# Mutating an antibody Fv against a putative Se/S carrier protein-like domain

Target sequence: MQTYGVALFYSTREAMKAEKIAKEAQLAVRIIPTPEKIHASCGFSLKYPLNEEDSLSSLLAEGEIASEGFYHAIQEGLKTEYTLIQKG

Starting antibody: VH: EVQLVESGGGVVQPGGSLRLSCAASGFTFSPYAMSWIRQAPGKGLEWVSGIFGPLNITYYRDSVKGRFTISRDNSRKTLYLQMNSLRAEDTAVYYCARRKIGKDSGFAFDYWGQGTTVTVSS VL: DIVMTQTPLSLPVTPGEPASISCRSNQDIRGLFGNTRLEWYLQKPGQSPRLLIYKVSNRASGVPDRFSGSGAGTDFTLRISRVEAEDVGVYYCMQNHGRFRTFGQGTKVDIK

This is the structural model for those sequences.
Amino acid sequence: MQTYGVALFYSTREAMKAEKIAKEAQLAVRIIPTPEKIHASCGFSLKYPLNEEDSLSSLLAEGEIASEGFYHAIQEGLKTEYTLIQKG
Amino acid sequence: EVQLVESGGGVVQPGGSLRLSCAASGFTFSPYAMSWIRQAPGKGLEWVSGIFGPLNITYYRDSVKGRFTISRDNSRKTLYLQMNSLRAEDTAVYYCARRKIGKDSGFAFDYWGQGTTVTVSS
Amino acid sequence: DIVMTQTPLSLPVTPGEPASISCRSNQDIRGLFGNTRLEWYLQKPGQSPRLLIYKVSNRASGVPDRFSGSGAGTDFTLRISRVEAEDVGVYYCMQNHGRFRTFGQGTKVDIK
């Protein structure tokens, strides 16, 4: 069983900016294709470790990078469930 | 050891300009967000402006927006503050400060320079 | 604008006794996930500010354990369990919520 966060953005440009500021602040984030089960404006999202969620949200606010929302994912084998945690 | 050294302060008349520099050493400069914080004589600390390391995203307190420009040169490991249209209320010691990185850092200011003095008087 | 109000502004102390400084914000400074970026800095006479506490209660490297921070929402406290002569100076809280930072007015701690 793996758990992680998925942050949504309104555009690919915003997702790429978010990844860059987070990686340079030494957060372990990466761009992923937006999961099919999640309704989103943009086909790319940011996967992040849950213990970095607070720091990621702070960097996004500081950089004025608007998130569309935050989901938590629970993955067991090939099945993944997504729960909306925070609307952007 | 981490060092931040500000320079470029001086005495200037209202409406004048100064450019402050902050030379960084002892760490890899480019990933660190930086800020300018000032302190008027006998007064408290006041955050002025910040800049992200690699993206050069900048932000300013309202009272300096449009007059001050923060910038950086990562190859020279130097932070700048261009101050235009200076006013008497801009008189202060100006500090540069480095923001912590990492998931547990809180992004607090862990290192500060010694400050450089700006005096705006007629 | 987020305004940080410190009390007291002047705090005369006797070495060996405890001291507390209050910092209050005019609005809740919790982030999206409840995180609170509230910091304390000490500026000793003639020196640059030094980080003491970050994220409400975490001591920065090299800060003695007599310093502790607490609080939530809008009310925060810096506590010194036993004041030492080297603790004199001006203490500032600062909020680090969102894109802007604002400091409290400062609390001058001085020996009686």

The target is a putative Se/S carrier protein-like domain-containing protein from Enterococcus malodoratus, possibly a single domain of it. The site is largely helical, taking in K17 to A25 and N51 to G63, with loop residues Q26, L27 and E64 and strand residues F70, I85 and Q86 alongside. All structures and binding effects here are a prediction model's estimates, not measurements.

Antibody residues are labelled heavy-chain or light-chain and numbered sequentially along each chain; unlabelled residues are the target's. Each design is made from, and compared with, the best so far, called the template.

## Light-chain F33L

Light-chain F33, in CDR-L1, rests against E53, S57, F70, I85 and Q86. Computationally, the design carrying F33L binds less favorably than the template.

The leucine retains only E53 and adds a backbone hydrogen bond to D54. Elsewhere, hydrogen bonds from heavy-chain Y59 to E62 and light-chain N35 to S58 disappear. Leucine probably cannot replace the ring's fit between helix and strands. The template is unchanged.

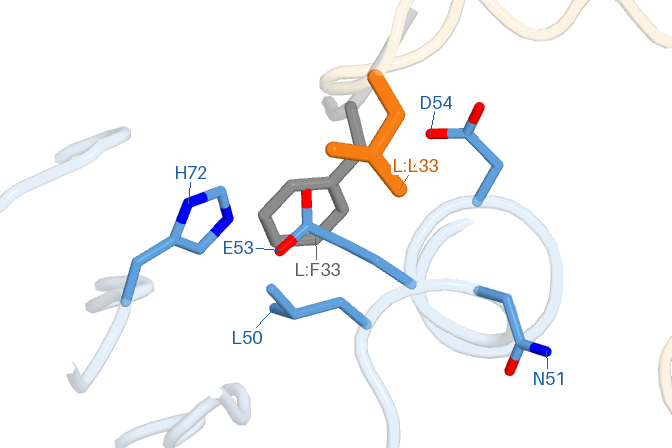
Light-chain F33L near L50, N51, E53, D54 and H72, with the old binder superimposed on the new pose, the old side chain gray, the new one orange and target residues blue. Dashes in these pictures mark polar contacts in a single prediction; only those that persist from model to model count as bonds in the text.

## Heavy-chain F52L / light-chain N35G

Heavy-chain F52, in CDR-H2, touches I21, E62 and G63, while light-chain N35, in CDR-L1, lies against D54 and hydrogen-bonds to S58. The pair of mutations is predicted to enhance binding, and this design becomes the template.

The leucine touches only E62, and the glycine makes a backbone hydrogen bond to D54. Heavy-chain P54 gains contact with K20, while light-chain R37 loses its hydrogen bond to S58. Smaller residues may let the loops settle more comfortably, but neither mutation can be credited alone.

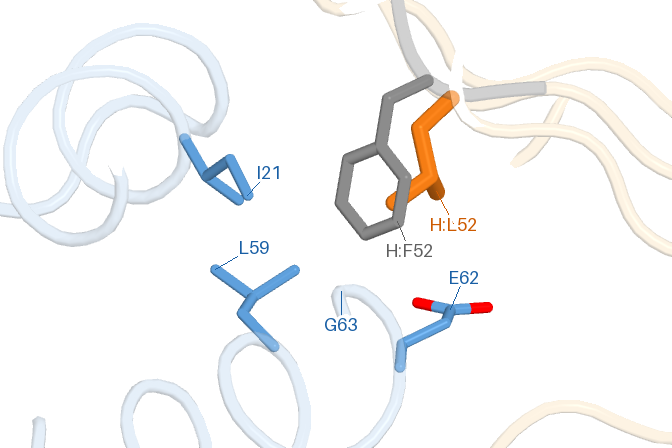
Heavy-chain F52L with I21, L59, E62 and G63.

## Light-chain F33Y

In this template, light-chain F33 contacts E53, S57, F70 and Q86. The model judges binding of the F33Y variant to be far worse.

The tyrosine lies against L50 and E53 and makes a backbone hydrogen bond to D54. Like leucine, it abandons S57, F70 and Q86, which suggests that this spot selects closely for phenylalanine and has no place for an added hydroxyl. Phenylalanine stays.

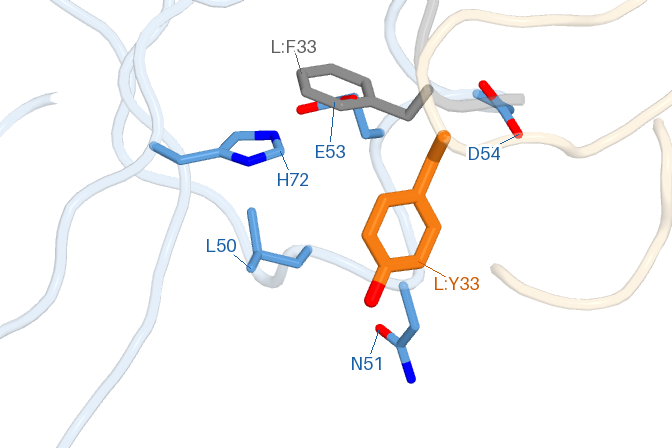
Light-chain F33Y near L50, N51, E53, D54 and H72, with the old binder superimposed on the new pose.

## Heavy-chain L55S/G102S

Heavy-chain L55, in CDR-H2, covers K20 and I21, and heavy-chain G102, in CDR-H3, shares a backbone-to-backbone hydrogen bond with A25. Predicted affinity after L55S/G102S is reduced, so both are dropped.

Heavy-chain S55 hydrogen-bonds to E24 but leaves K20 and I21, while heavy-chain S102 only grazes A25 and S55 and lacks the backbone bond. Lost nonpolar contact, a disturbed CDR-H3 backbone or both could be responsible.

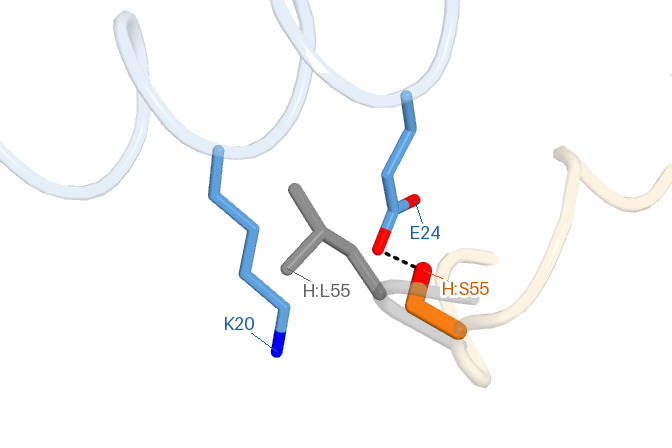
Heavy-chain L55S near K20 and E24, with the old binder superimposed on the new pose.

## Heavy-chain G53A/P54L

In CDR-H2, heavy-chain G53 just brushes E24, and heavy-chain P54 sits against K20 and E24. The design carrying G53A/P54L is computed to bind comparably to the template, which is retained.

The alanine now meets E24, and the leucine keeps both of proline's partners while adding a backbone hydrogen bond to E24. Extra contact with these flexible, charged residues apparently brings little net benefit.

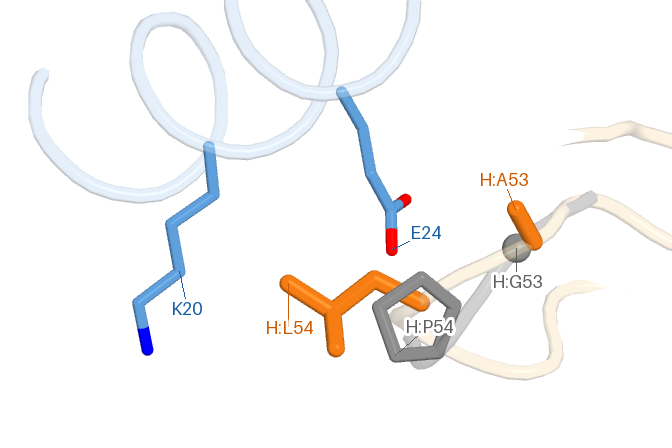
Heavy-chain G53A/P54L with K20 and E24.

## Light-chain R37F

Light-chain R37, in CDR-L1, hydrogen-bonds to S55 in the template. The prediction for R37F is stronger binding, making this design the new template.

The phenylalanine gives up that bond and lies against S58. A ring covering the helix surface may be worth more than a flexible arginine, which is costly to strip of water and forms no salt bridge here.

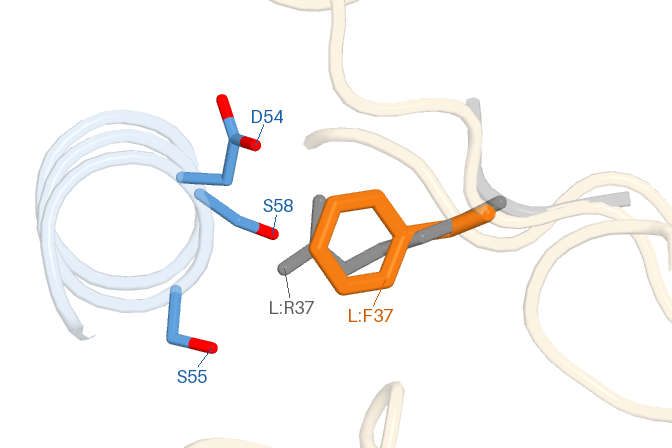
Light-chain R37F with D54, S55 and S58.

## Heavy-chain Y59K / light-chain F37V

Heavy-chain Y59, in CDR-H2, leans on E62 and hydrogen-bonds to it, while light-chain F37 covers S58. Modelled binding of the double variant is much worse than the template's, and it is set aside.

The lysine stays against E62, now bonding to its backbone, but the valine makes no lasting contact with the target. In CDR-H3, heavy-chain K103 gains a salt bridge to E52, yet the backbone bonds to A25 and S55 and the contact with Q26 vanish. Removing the light-chain ring may unsettle this loop, though this design alone cannot separate the mutations.

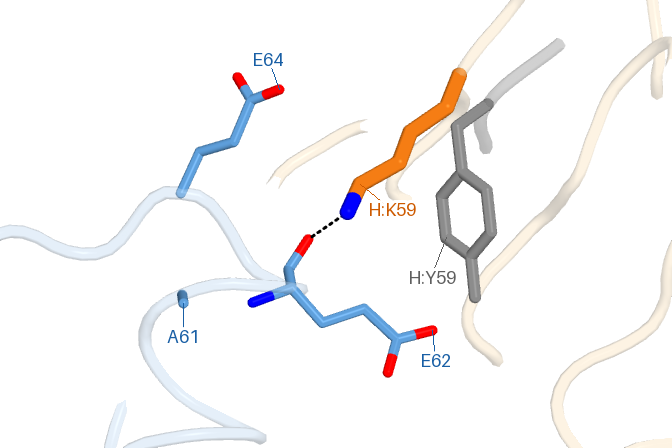
Heavy-chain Y59K with A61, E62 and E64.

## Light-chain R101M

Light-chain R101, in CDR-L3, forms a salt bridge with E62. Expected affinity after R101M is sharply reduced.

Methionine is long but uncharged, and hardly reaches E62. Since no other contact changes, the lost charge pairing is the likely cause. The arginine is kept.

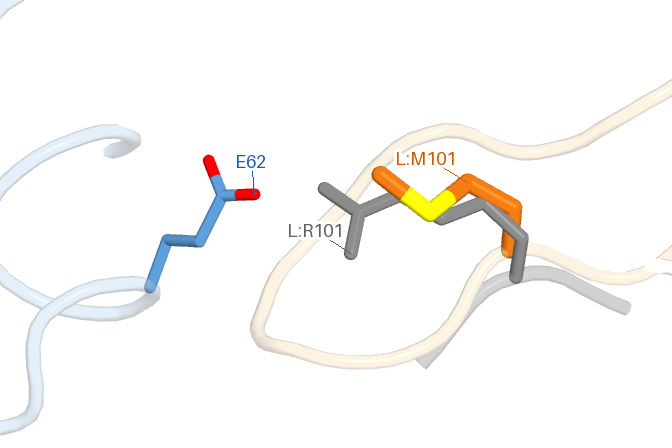
Light-chain R101M with E62.

## Heavy-chain K103P

Heavy-chain K103, in CDR-H3, touches E52 and hydrogen-bonds to S55 through its backbone. In the model, the K103P design binds about as well as the template and does not replace it.

Proline preserves both interactions. This position seems to contribute through backbone placement, with little need for a positive charge.

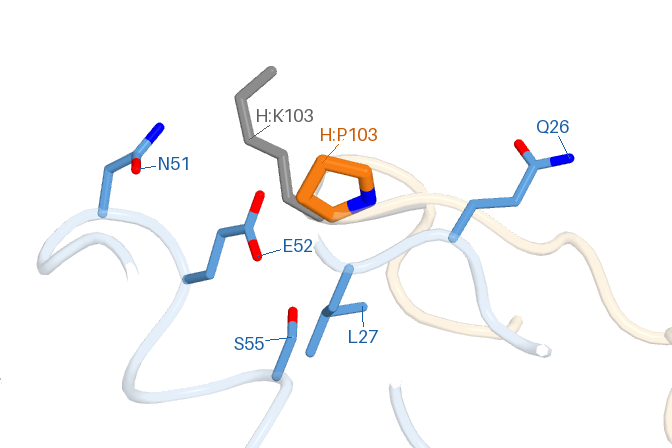
Heavy-chain K103P with Q26, L27, N51, E52 and S55.

## Light-chain L32R/R101W

Light-chain L32, in CDR-L1, nestles against S57, F70 and Q86, and light-chain R101 pairs with E62. Together, L32R/R101W is predicted to weaken binding greatly, and neither is carried forward.

The new arginine keeps S57 and F70, loses Q86, and hydrogen-bonds to S67 and the G88 backbone. The tryptophan touches E62 but cannot form a salt bridge. As with R101M, that loss could explain the result, so the effect of L32R remains uncertain.

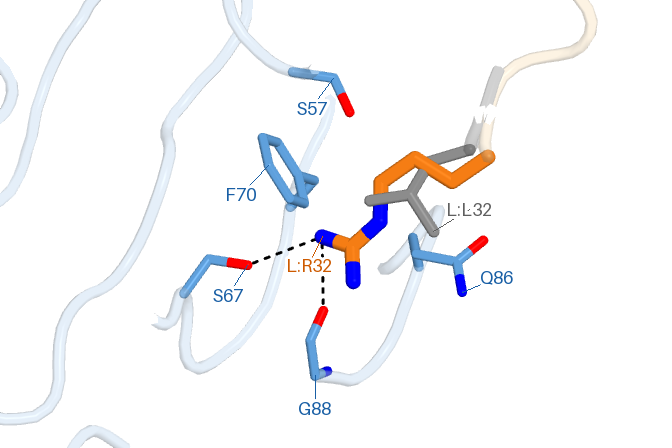
Light-chain L32R with S57, S67, F70, Q86 and G88.

## Heavy-chain I57L

Heavy-chain I57, in CDR-H2, contacts K17 and I21. Computed binding of the I57L variant is roughly equivalent to the template's.

Leucine holds on to K17 but not I21, suggesting that the exact branching of this side chain matters little. The template keeps isoleucine.

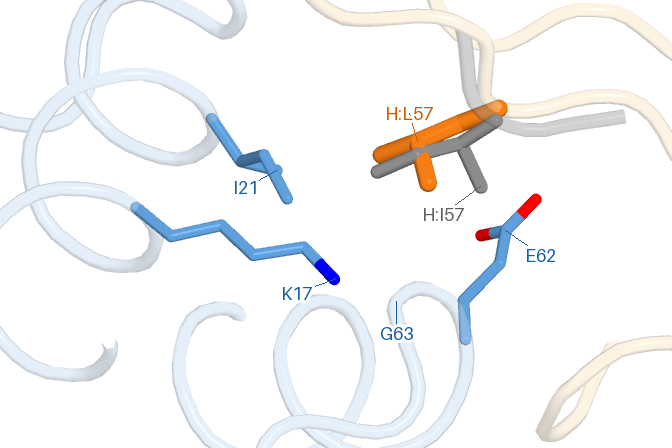
Heavy-chain I57L with K17, I21, E62 and G63.

## Heavy-chain L55W

Heavy-chain L55 lies across K20 and I21. Predicted affinity after L55W is essentially unchanged, and leucine remains.

Tryptophan keeps both contacts and extends to K17. There appears to be room for a large ring, but leucine may already cover the useful nonpolar surface.

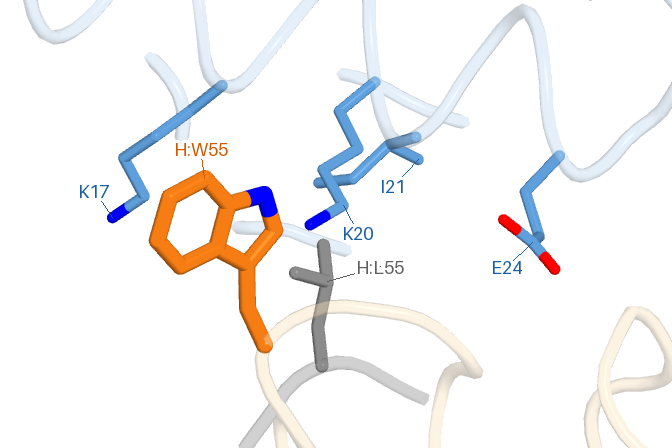
Heavy-chain L55W with K17, K20, I21 and E24.

## Heavy-chain Y59K

Heavy-chain Y59, which touches and hydrogen-bonds to E62, is now mutated on its own. Computationally, the Y59K design binds comparably to the template and is not adopted.

The lysine bonds to the E62 backbone and forms a salt bridge with E64, while light-chain R99 loses close packing with both glutamates, so gains and losses may cancel. This points to light-chain F37V, alone or in combination, as the source of the earlier double variant's large predicted loss.

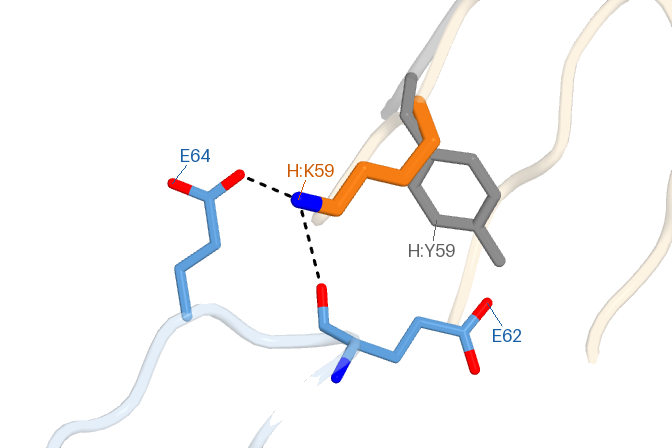
Heavy-chain Y59K with E62 and E64.

## Light-chain R99H

Light-chain R99, in CDR-L3, lies along E62 and E64 and forms a salt bridge with the latter. The model predicts that R99H reduces binding, so the template stands.

Histidine still touches both glutamates, but a hydrogen bond to E64 replaces the salt bridge. A shorter, mostly neutral side chain is probably a poorer match for this acidic patch.

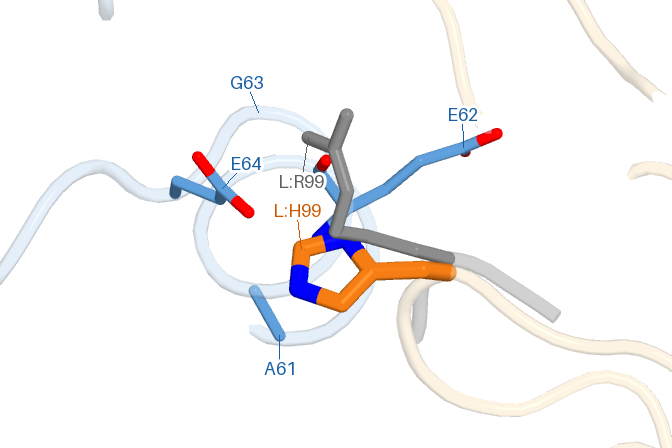
Light-chain R99H with A61, E62, G63 and E64.

## Light-chain L32M

Light-chain L32 touches S57, F70 and Q86. The L32M variant is judged about equal to the template in predicted binding and is not taken up.

Methionine loses S57 but keeps F70 and Q86. Either nonpolar side chain seems adequate for covering these strand residues.

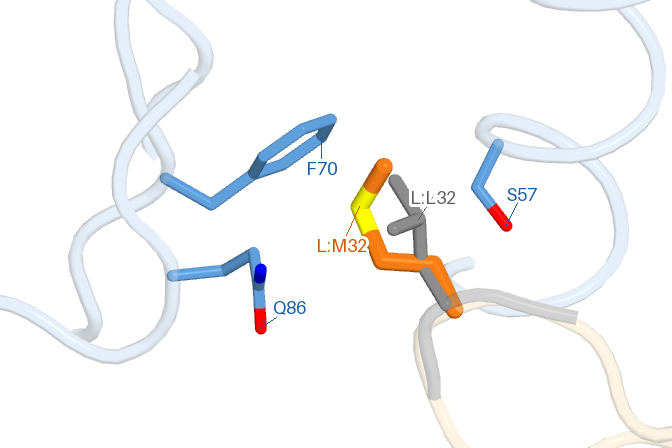
Light-chain L32M with S57, F70 and Q86.

## Heavy-chain I101A

Heavy-chain I101, in CDR-H3, sits against A25 and Q26. Modelled affinity after I101A is lower, and isoleucine is retained.

Alanine touches the same residues but presumably buries less surface. CDR-H2 contacts also shift: heavy-chain L52 trades E62 for I21, and heavy-chain G53 gains a backbone hydrogen bond to E24, apparently without making up the difference.

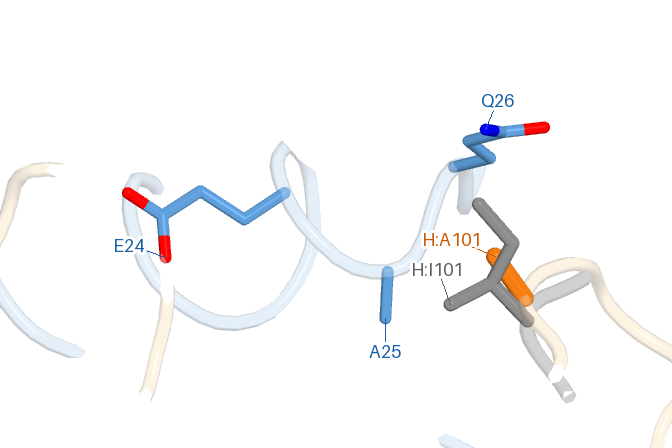
Heavy-chain I101A with E24, A25 and Q26.

## The final design

The best design carries heavy-chain F52L and light-chain N35G/R37F. It is predicted to bind far better than the starting antibody, and the model is confident in its interface.

Final sequence: VH: EVQLVESGGGVVQPGGSLRLSCAASGFTFSPYAMSWIRQAPGKGLEWVSGILGPLNITYYRDSVKGRFTISRDNSRKTLYLQMNSLRAEDTAVYYCARRKIGKDSGFAFDYWGQGTTVTVSS VL: DIVMTQTPLSLPVTPGEPASISCRSNQDIRGLFGGTFLEWYLQKPGQSPRLLIYKVSNRASGVPDRFSGSGAGTDFTLRISRVEAEDVGVYYCMQNHGRFRTFGQGTKVDIK

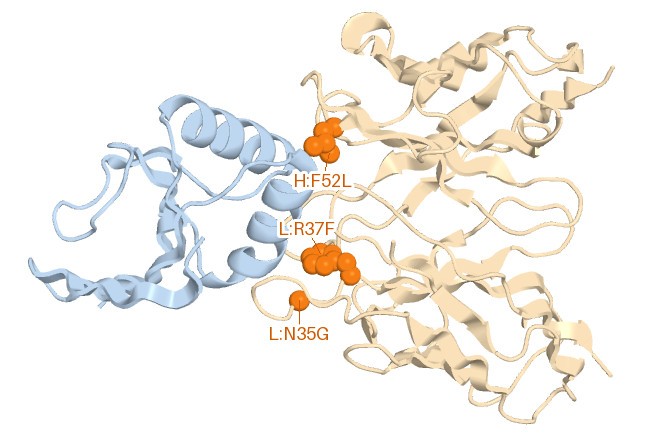
The whole final complex, with the target pale blue, the binder pale orange and side chains that differ from the start as orange spheres.

## What the target wants from a binder

The predictions favor positive charge facing E62 and E64, supplied by arginines at light-chain 101 and 99. Heavy-chain R99 also pairs with E62, though it is untested. They favor phenylalanine at light-chain 33, between the helix and F70 and Q86, and again at light-chain 37, over S58. A bulky nonpolar residue such as isoleucine suits heavy-chain 101, against A25 and Q26. Heavy-chain L52 and light-chain G35 are supported only as a pair.

The computed interface tolerates leucine or methionine at light-chain 32, leucine or tryptophan at heavy-chain 55, isoleucine or leucine at heavy-chain 57, tyrosine or lysine at heavy-chain 59, and lysine or proline at heavy-chain 103.

The predictions argue against neutralizing the CDR-L3 arginines, replacing light-chain F33 even with tyrosine, or trimming heavy-chain I101. On evidence from paired mutations, they also discourage shrinking light-chain F37 and placing serines at heavy-chain 55 and 102 together. Designs that lose the CDR-H3 backbone bond to A25 fare poorly, and new contacts alone are no guarantee of better predicted binding.